# Fitting a nanobody to the ATP-cone domain of NrdR

This site on the ATP-cone domain of the transcriptional repressor NrdR, from Dechloromonas aromatica, posed a problem of mixed chemistry. Aromatic and aliphatic side chains lay among arginines, lysines and small polar groups, so a binder had to cover oily surface while accommodating charges nearby. All structures and outcomes here were computed predictions, and none was tested experimentally.

Target sequence: PQVVKKNGLRTEFSRAKLRASLELALRKRPVSIESVDAAVADIEERLLSAGEREVTTQQLGELVMRELKKLDKVAYIRFASVYRNFEDVDA

Starting nanobody: QLQLVESGGGLVQAGGSMRLSCAASGFSDIDAMGWHRQAPGKQRELVAKIFAIFIVYDDSVKGRFTISRDNTKNTVYLQMNSLKVEDTAVYYCAALRFARGRLYHYWGQGTQVTVSS

Predicted starting complex, target first:
Amino acid sequence: PQVVKKNGLRTEFSRAKLRASLELALRKRPVSIESVDAAVADIEERLLSAGEREVTTQQLGELVMRELKKLDKVAYIRFASVYRNFEDVDA
Amino acid sequence: QLQLVESGGGLVQAGGSMRLSCAASGFSDIDAMGWHRQAPGKQRELVAKIFAIFIVYDDSVKGRFTISRDNTKNTVYLQMNSLKVEDTAVYYCAALRFARGRLYHYWGQGTQVTVSS
């Protein structure tokens, strides 16, 4: 699937970028490599099973936050806090 | 000490290219990074920002500028192509860091980019 960015430009979904995003949020957290791999796989499966050709950055962000909440609440709070500020273009 | 240090600015002819870099020193856990610019007589404006897989560009630079980040070095880059005279500005590196339940904003000192016709 393709990711539709906030400014309307399309980009291809990147497993590597998704994994890096989770790893950054989970930096220094007690979460195994296997758990991160499973979270990436779950997100990919949800994107594919939805059958949609395009996914918004908001939809992808929510999927990432859902997986982080399962993995580590501290990482989830960190990611969610930054994400909300990042989406507020007025800030 | 926590610092953002920009480099790569200078003088370039219109139509040319330039790459800016910004390294965060003293930071171990930077969440988002980006670039803003301020032209003479104008307010500082967003150019591009990156957080995880999310990237935003100002409309005036889409298709010409590319932001990228090396998380292992806490370094953000701005590749600027097809430069125009109106891109002339001081370019500032910015960072967001979540710590102790708060969001902290950091700014570099800026690097001058001058595009001559």

Numbering is sequential along each chain and follows no antibody scheme. Each step mutated the nanobody and was compared with the parent, the best design up to that point. Mutations were carried forward only where stated.

## Step 1: tyrosine in place of Asp29, isoleucine in place of Phe51

Predicted affinity fell with this pair. In CDR2, Phe51 had rested against target Phe79, Val82, Tyr83 and Phe86, whereas isoleucine reached only Val82 and Tyr83. In CDR1, position 29 traded a backbone hydrogen bond to target Arg78 for contact with target Arg27, and binder Asp31 lost its salt bridge to Arg78. Reduced aromatic packing was a plausible cause, though not an isolated one.

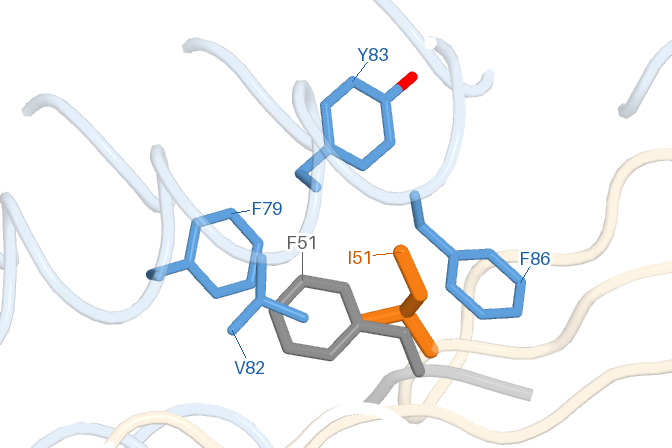
Isoleucine in place of Phe51, with the old side chain gray, the new one orange, and target Phe79, Val82, Tyr83 and Phe86 blue. These views use one predicted model apiece and draw its polar contacts as dashes; the text follows the consensus of the predictions, so the two can differ.

## Step 2: glutamate in place of Asp31, methionine in place of Phe54

The modelled interaction held steady. Glu31 in CDR1 kept the salt bridge to target Arg78 and added one to Arg27. Met54 in CDR2 retained target Thr57, Gly61, Tyr83 and Phe86 while exchanging Leu60 for Phe79. Both mutations preserved chemical character, which probably explained the tolerance.

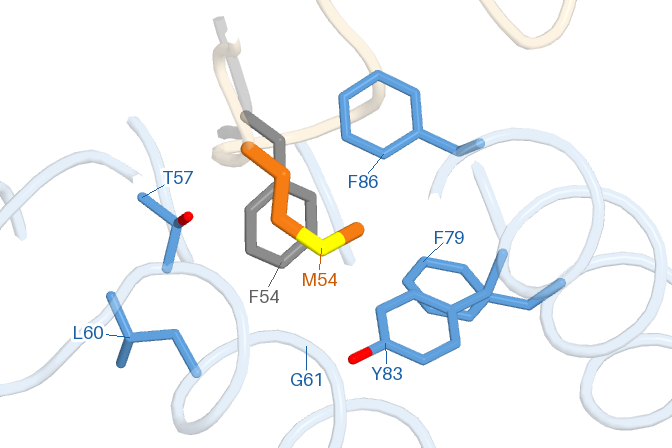
Methionine in place of Phe54, with target Thr57, Leu60, Phe79, Tyr83 and Phe86.

## Step 3: serine in place of Asp29, glutamate in place of Phe54

These mutations weakened the modelled interaction. Glu54 lost the ring's contacts with target Leu60, Gly61 and Tyr83 and sat near target Glu87, suggesting both poorer packing and charge repulsion. Ser29 hydrogen-bonded to target Arg27, but binder Asp31 lost its salt bridge.

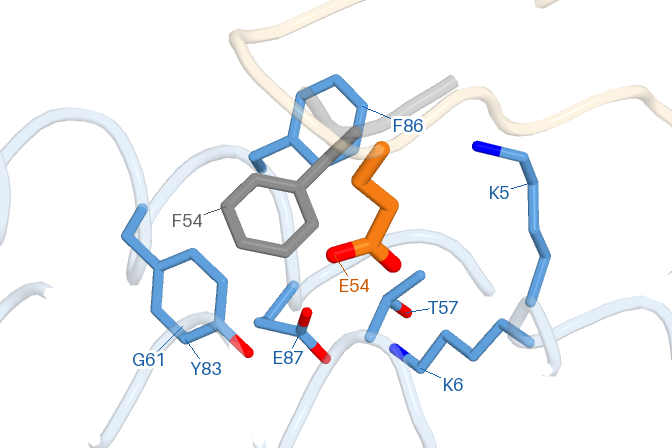
Glutamate in place of Phe54, with target Thr57, Tyr83, Phe86 and Glu87.

## Step 4: glutamine in place of Leu96

Predicted affinity stayed about level. This CDR3 position switched from packing against target Asn85 to hydrogen bonding with it, as two amides can. Binder Asp31 lost its salt bridge while binder Asp29 gained one to target Arg27, possibly in compensation.

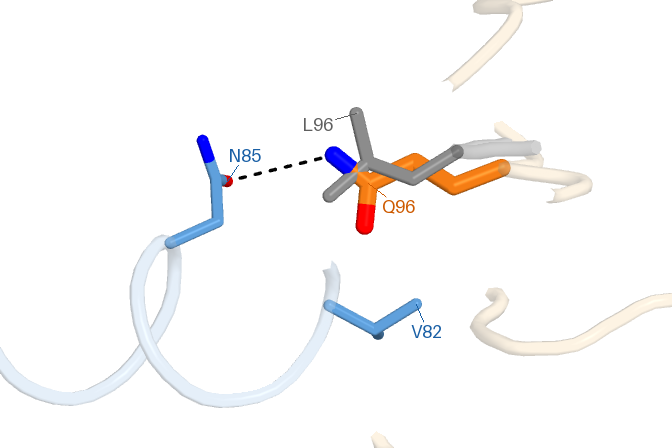
Glutamine in place of Leu96, beside target Val82 and Asn85.

## Step 5: leucine in place of Ala32

The mutation left predicted affinity essentially unchanged. Alanine in CDR1 had only grazed target Val82 and Phe86, and leucine settled against both. The contacts did not explain why this extra hydrophobic packing brought no benefit.

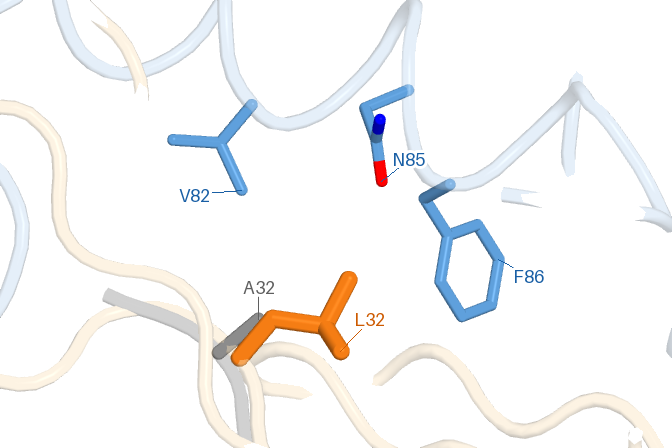
Leucine in place of Ala32, with target Val82, Asn85 and Phe86.

## Step 6: serine in place of Asp31, lysine in place of Leu103

The modelled interaction got weaker. Uncharged Ser31 could not form the salt bridge to target Arg78. In CDR3, Leu103 had covered target Ser81, Val82 and Asn85, but lysine kept only Asn85. Either loss could have been responsible.

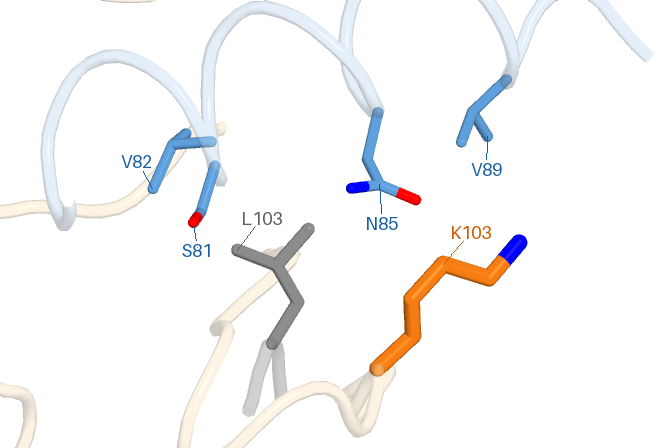
Lysine in place of Leu103, with target Ser81, Val82 and Asn85.

## Step 7: tyrosine in place of Ile53, tryptophan in place of Phe98

Predicted affinity hardly moved. Ile53 in CDR2 had touched target Lys17, Leu18 and Leu60. Tyrosine gave up Leu60 but reached target Val4, Phe13 and Ser14, hydrogen bonding to the Ser14 backbone. Trp98 in CDR3 kept target Arg78 and lost Ser81, so gains and losses may have cancelled.

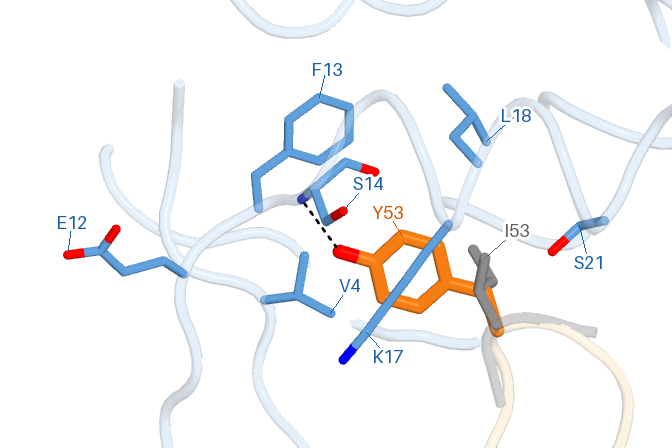
Tyrosine in place of Ile53, with target Val4, Phe13, Ser14, Lys17 and Leu18.

## Step 8: valine in place of Ile30

The modelled interaction was about as strong as before. Both versions of this CDR1 residue merely brushed target Leu24 and Arg27, so removing one carbon probably cost little packing.

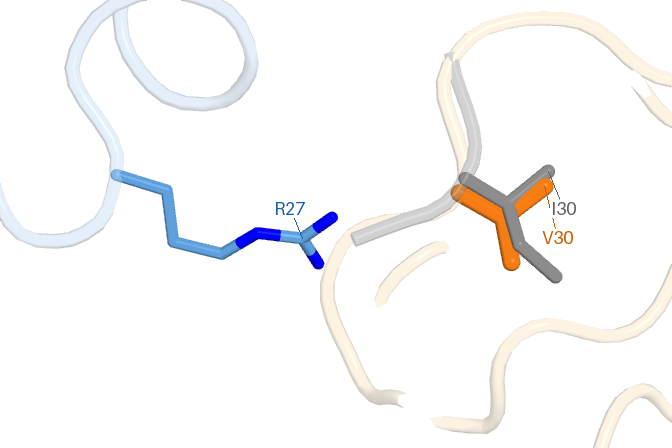
Valine in place of Ile30, near target Arg27.

## Step 9: aspartate in place of Phe51, phenylalanine in place of Ile55

Predicted affinity fell, and the nanobody could not be placed reliably on the target. Ile55 in CDR2 had only skimmed target Lys5 and Phe86, whereas Phe51 had occupied the target's aromatic patch. Burying a carboxylate there would be costly, but that explanation rested on the parent's contacts alone.

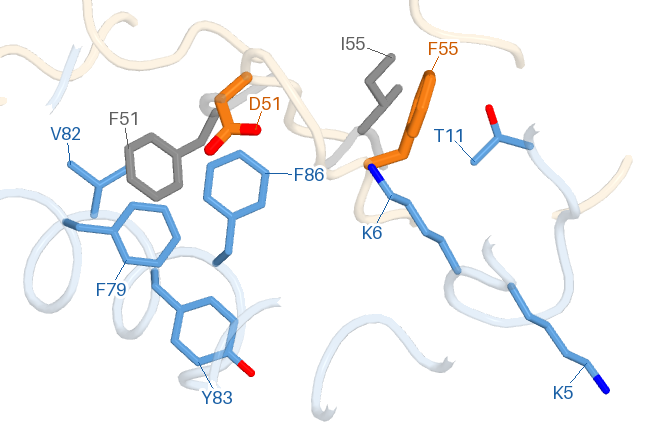
Aspartate in place of Phe51 and phenylalanine in place of Ile55, with target Lys5, Phe79, Tyr83 and Phe86.

## Step 10: methionine in place of Ile53, serine in place of Leu96

There was no clear change in predicted affinity. Methionine, also nonpolar, reproduced isoleucine's contacts with target Lys17, Leu18 and Leu60 and its backbone hydrogen bond to target Ser21. Ser96 let go of target Asn85, suggesting that this contact was dispensable.

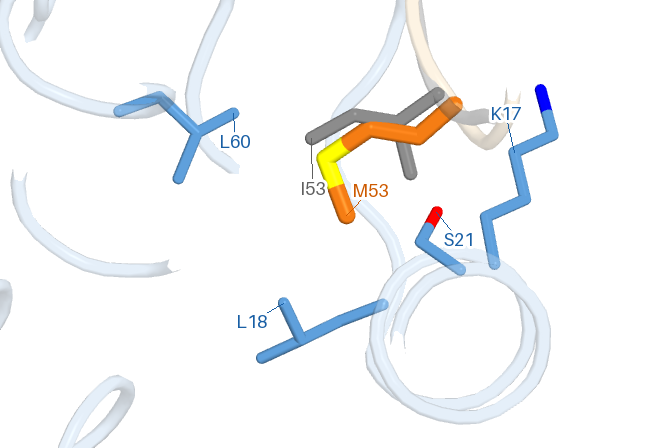
Methionine in place of Ile53, with target Lys17, Leu18, Ser21 and Leu60.

## Step 11: leucine in place of Asp31, glutamate in place of Ile53

Predicted affinity fell sharply, and no trustworthy arrangement of the complex emerged. The pair removed an acidic partner of target Arg78 and put a charge where isoleucine had met target Leu18 and Leu60. Both were plausible mismatches, and their effects could not be separated.

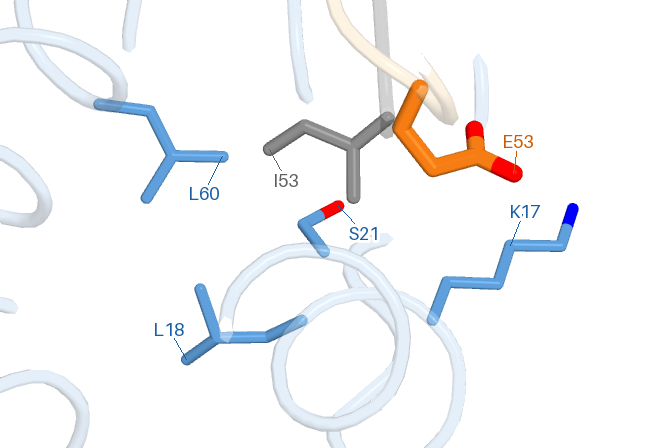
Glutamate in place of Ile53, with target Lys17, Leu18, Ser21 and Leu60.

## Step 12: leucine in place of Ile53, serine in place of Leu103

The result was a weaker modelled interaction. Leu53 kept all of isoleucine's partners, but Ser103 lost target Ser81 and Val82 and scarcely reached Asn85. Binder Asp31 also lost its salt bridge. Together with step 6, this suggested a need for hydrophobic bulk at position 103.

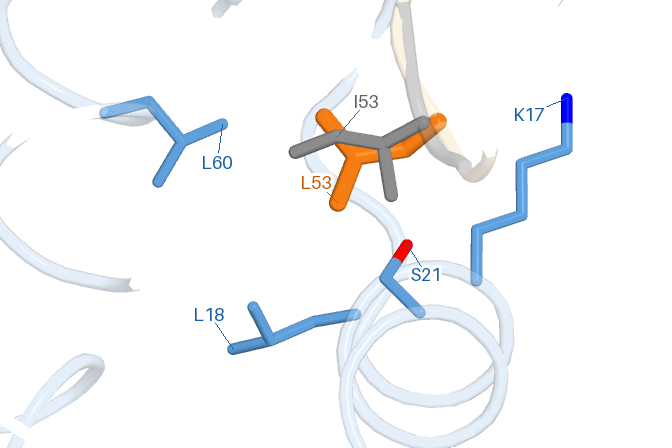
Leucine in place of Ile53, with target Lys17, Leu18, Ser21 and Leu60.

## Step 13: threonine in place of Ser28, phenylalanine in place of Val56

Predicted affinity remained near the parent's. Position 28 in CDR1 lost its backbone hydrogen bond to target Arg27, while binder Asp29 gained one. Val56 in CDR2 had leaned on target Lys6 and Phe86, and the larger ring only grazed Asn7 and Phe86, apparently finding no snug fit.

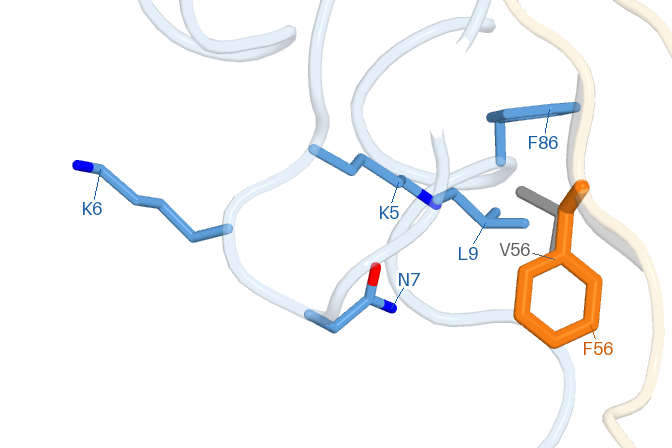
Phenylalanine in place of Val56, with target Lys6, Asn7 and Phe86.

## Step 14: lysine in place of Val56

Predicted affinity rose, and the Lys56 design became the parent. Lysine kept the contact with target Phe86 and lost that with target Lys6, so packing did not explain the gain. Attraction to nearby target Glu87 was conceivable, although no salt bridge was seen.

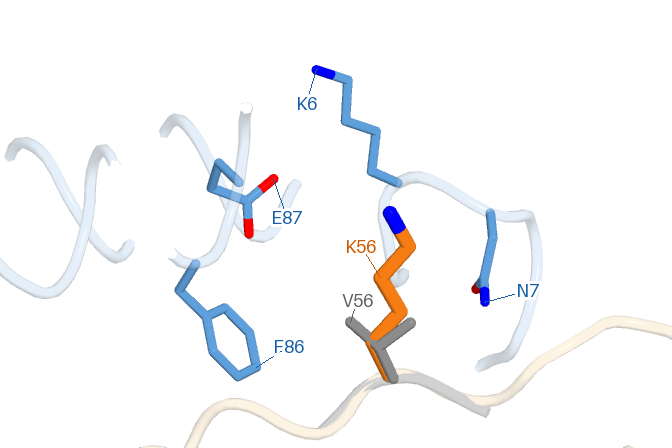
Lysine in place of Val56, with target Lys6, Asn7, Phe86 and Glu87.

## Step 15: tyrosine in place of Asp31, histidine in place of Leu96

Against the new parent, the modelled interaction got weaker. Tyr31 still lay against target Arg78 and Val82 but offered no salt bridge. His96 hydrogen-bonded to target Asn85, as glutamine had done harmlessly in step 4, making the missing acid the likelier cause.

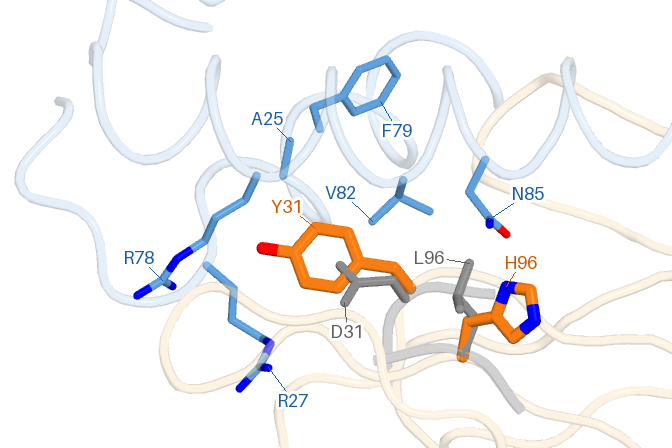
Tyrosine in place of Asp31 and histidine in place of Leu96, with target Arg78, Val82 and Asn85.

## Step 16: tyrosine in place of Ile55, aspartate in place of Phe98

This combination lowered predicted affinity. Position 55, previously peripheral, now touched target Lys6 and hydrogen-bonded to target Lys17. Asp98 lost the ring's contact with target Ile77, hydrogen-bonded to Ser81 and met Arg78 without forming a salt bridge. Binder Asp31 lost its own bridge too. The new polar contacts apparently could not cover these losses.

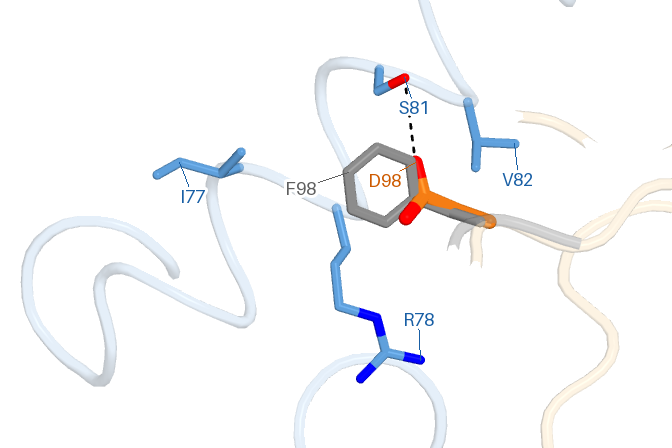
Aspartate in place of Phe98, with target Ile77, Arg78 and Ser81.

## Step 17: threonine in place of Ser28, serine in place of Leu96

The modelled interaction was little changed. Position 28 remained at the fringe, near target Arg27, and Ser96 again lost target Asn85. Binder Asp31's salt bridge also disappeared, so its loss did not always lower predicted affinity.

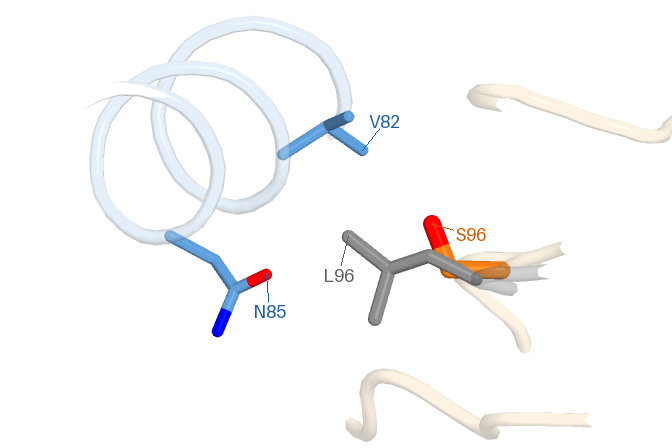
Serine in place of Leu96, with target Val82 and Asn85.

## Step 18: methionine in place of Ile53, tyrosine in place of Phe98

The modelled interaction got stronger, and both mutations joined Lys56 in the parent. Met53 kept isoleucine's partners and added packing against target Ser21. Tyr98 stayed against target Arg78 and Ser81 but lost Ile77. Met53 had brought no gain in step 10, which hinted at a role for tyrosine, but the parent and accompanying mutation had differed.

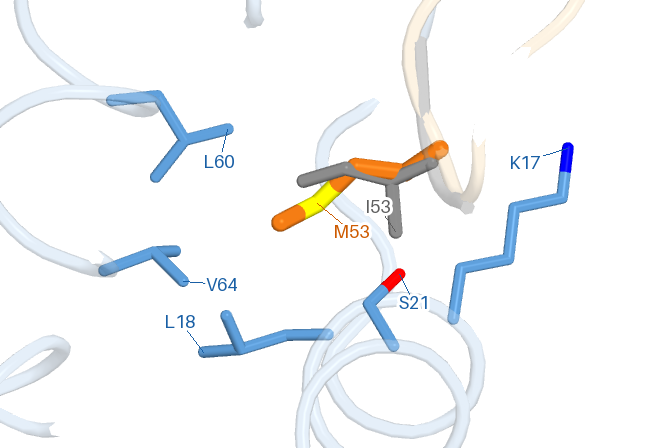
Methionine in place of Ile53, with target Lys17, Leu18, Ser21, Leu60 and Val64.

## Step 19: threonine in place of Ser28, leucine in place of Ala52

Predicted affinity rose, and both mutations were kept. Ala52 in CDR2 had touched only target Ser21, while leucine also reached the hydrophobic Leu24 and Phe79. Binder Asp29 gained a salt bridge to target Arg27. Position 28 made no lasting contact before or after, so leucine's packing was the likelier explanation, though it was never tested alone.

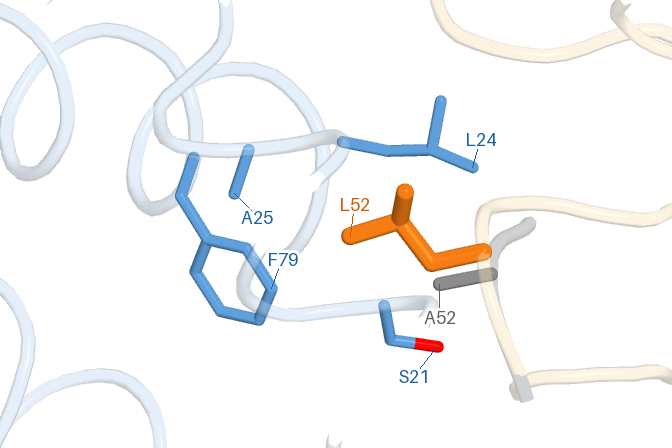
Leucine in place of Ala52, with target Ser21, Leu24, Ala25 and Phe79.

## The resulting design

The best design came from step 19 and carried Thr28, Leu52, Met53, Lys56 and Tyr98. Its predicted affinity was far above that of the starting nanobody, and its interface was modelled with confidence.

Final sequence: QLQLVESGGGLVQAGGSMRLSCAASGFTDIDAMGWHRQAPGKQRELVAKIFLMFIKYDDSVKGRFTISRDNTKNTVYLQMNSLKVEDTAVYYCAALRYARGRLYHYWGQGTQVTVSS

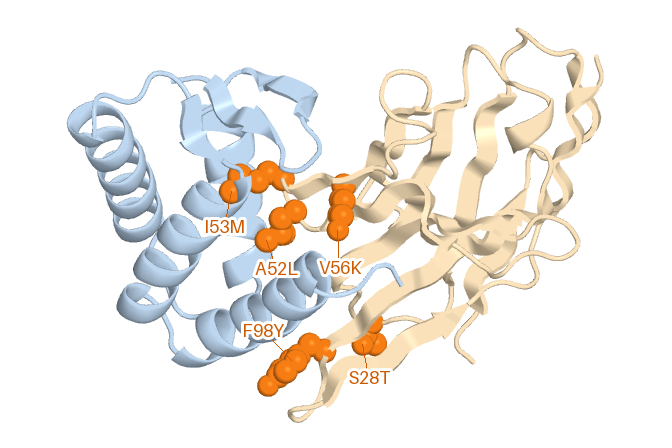
The final complex, with the target pale blue, the binder pale orange and the side chains that differ from the start as orange spheres.

## What this target wants from a binder

The predictions favored a hydrophobic CDR2 at the center of the interface. Binder positions 51 and 54 suited phenylalanine against target Phe79, Tyr83 and Phe86, with methionine tolerated at 54. Leucine at 52 reached target Leu24 and Phe79, and a nonpolar residue such as methionine at 53 covered target Leu18 and Leu60. Lysine at 56, beside target Phe86, was the only mutation shown to raise predicted affinity by itself.

Around that center, the models favored acids at binder positions 29 and 31 facing target Arg27 and Arg78, an aromatic ring at 98 against target Arg78 and Ser81, and leucine at 103 over target Val82. Binder positions 28, 30, 32 and 96 tolerated some variation.

The predictions argued against acids at binder positions 51, 53, 54 or 98, an uncharged residue at 31, and a polar or charged one at 103. Each of these appeared only alongside a second mutation, so the individual costs remained uncertain.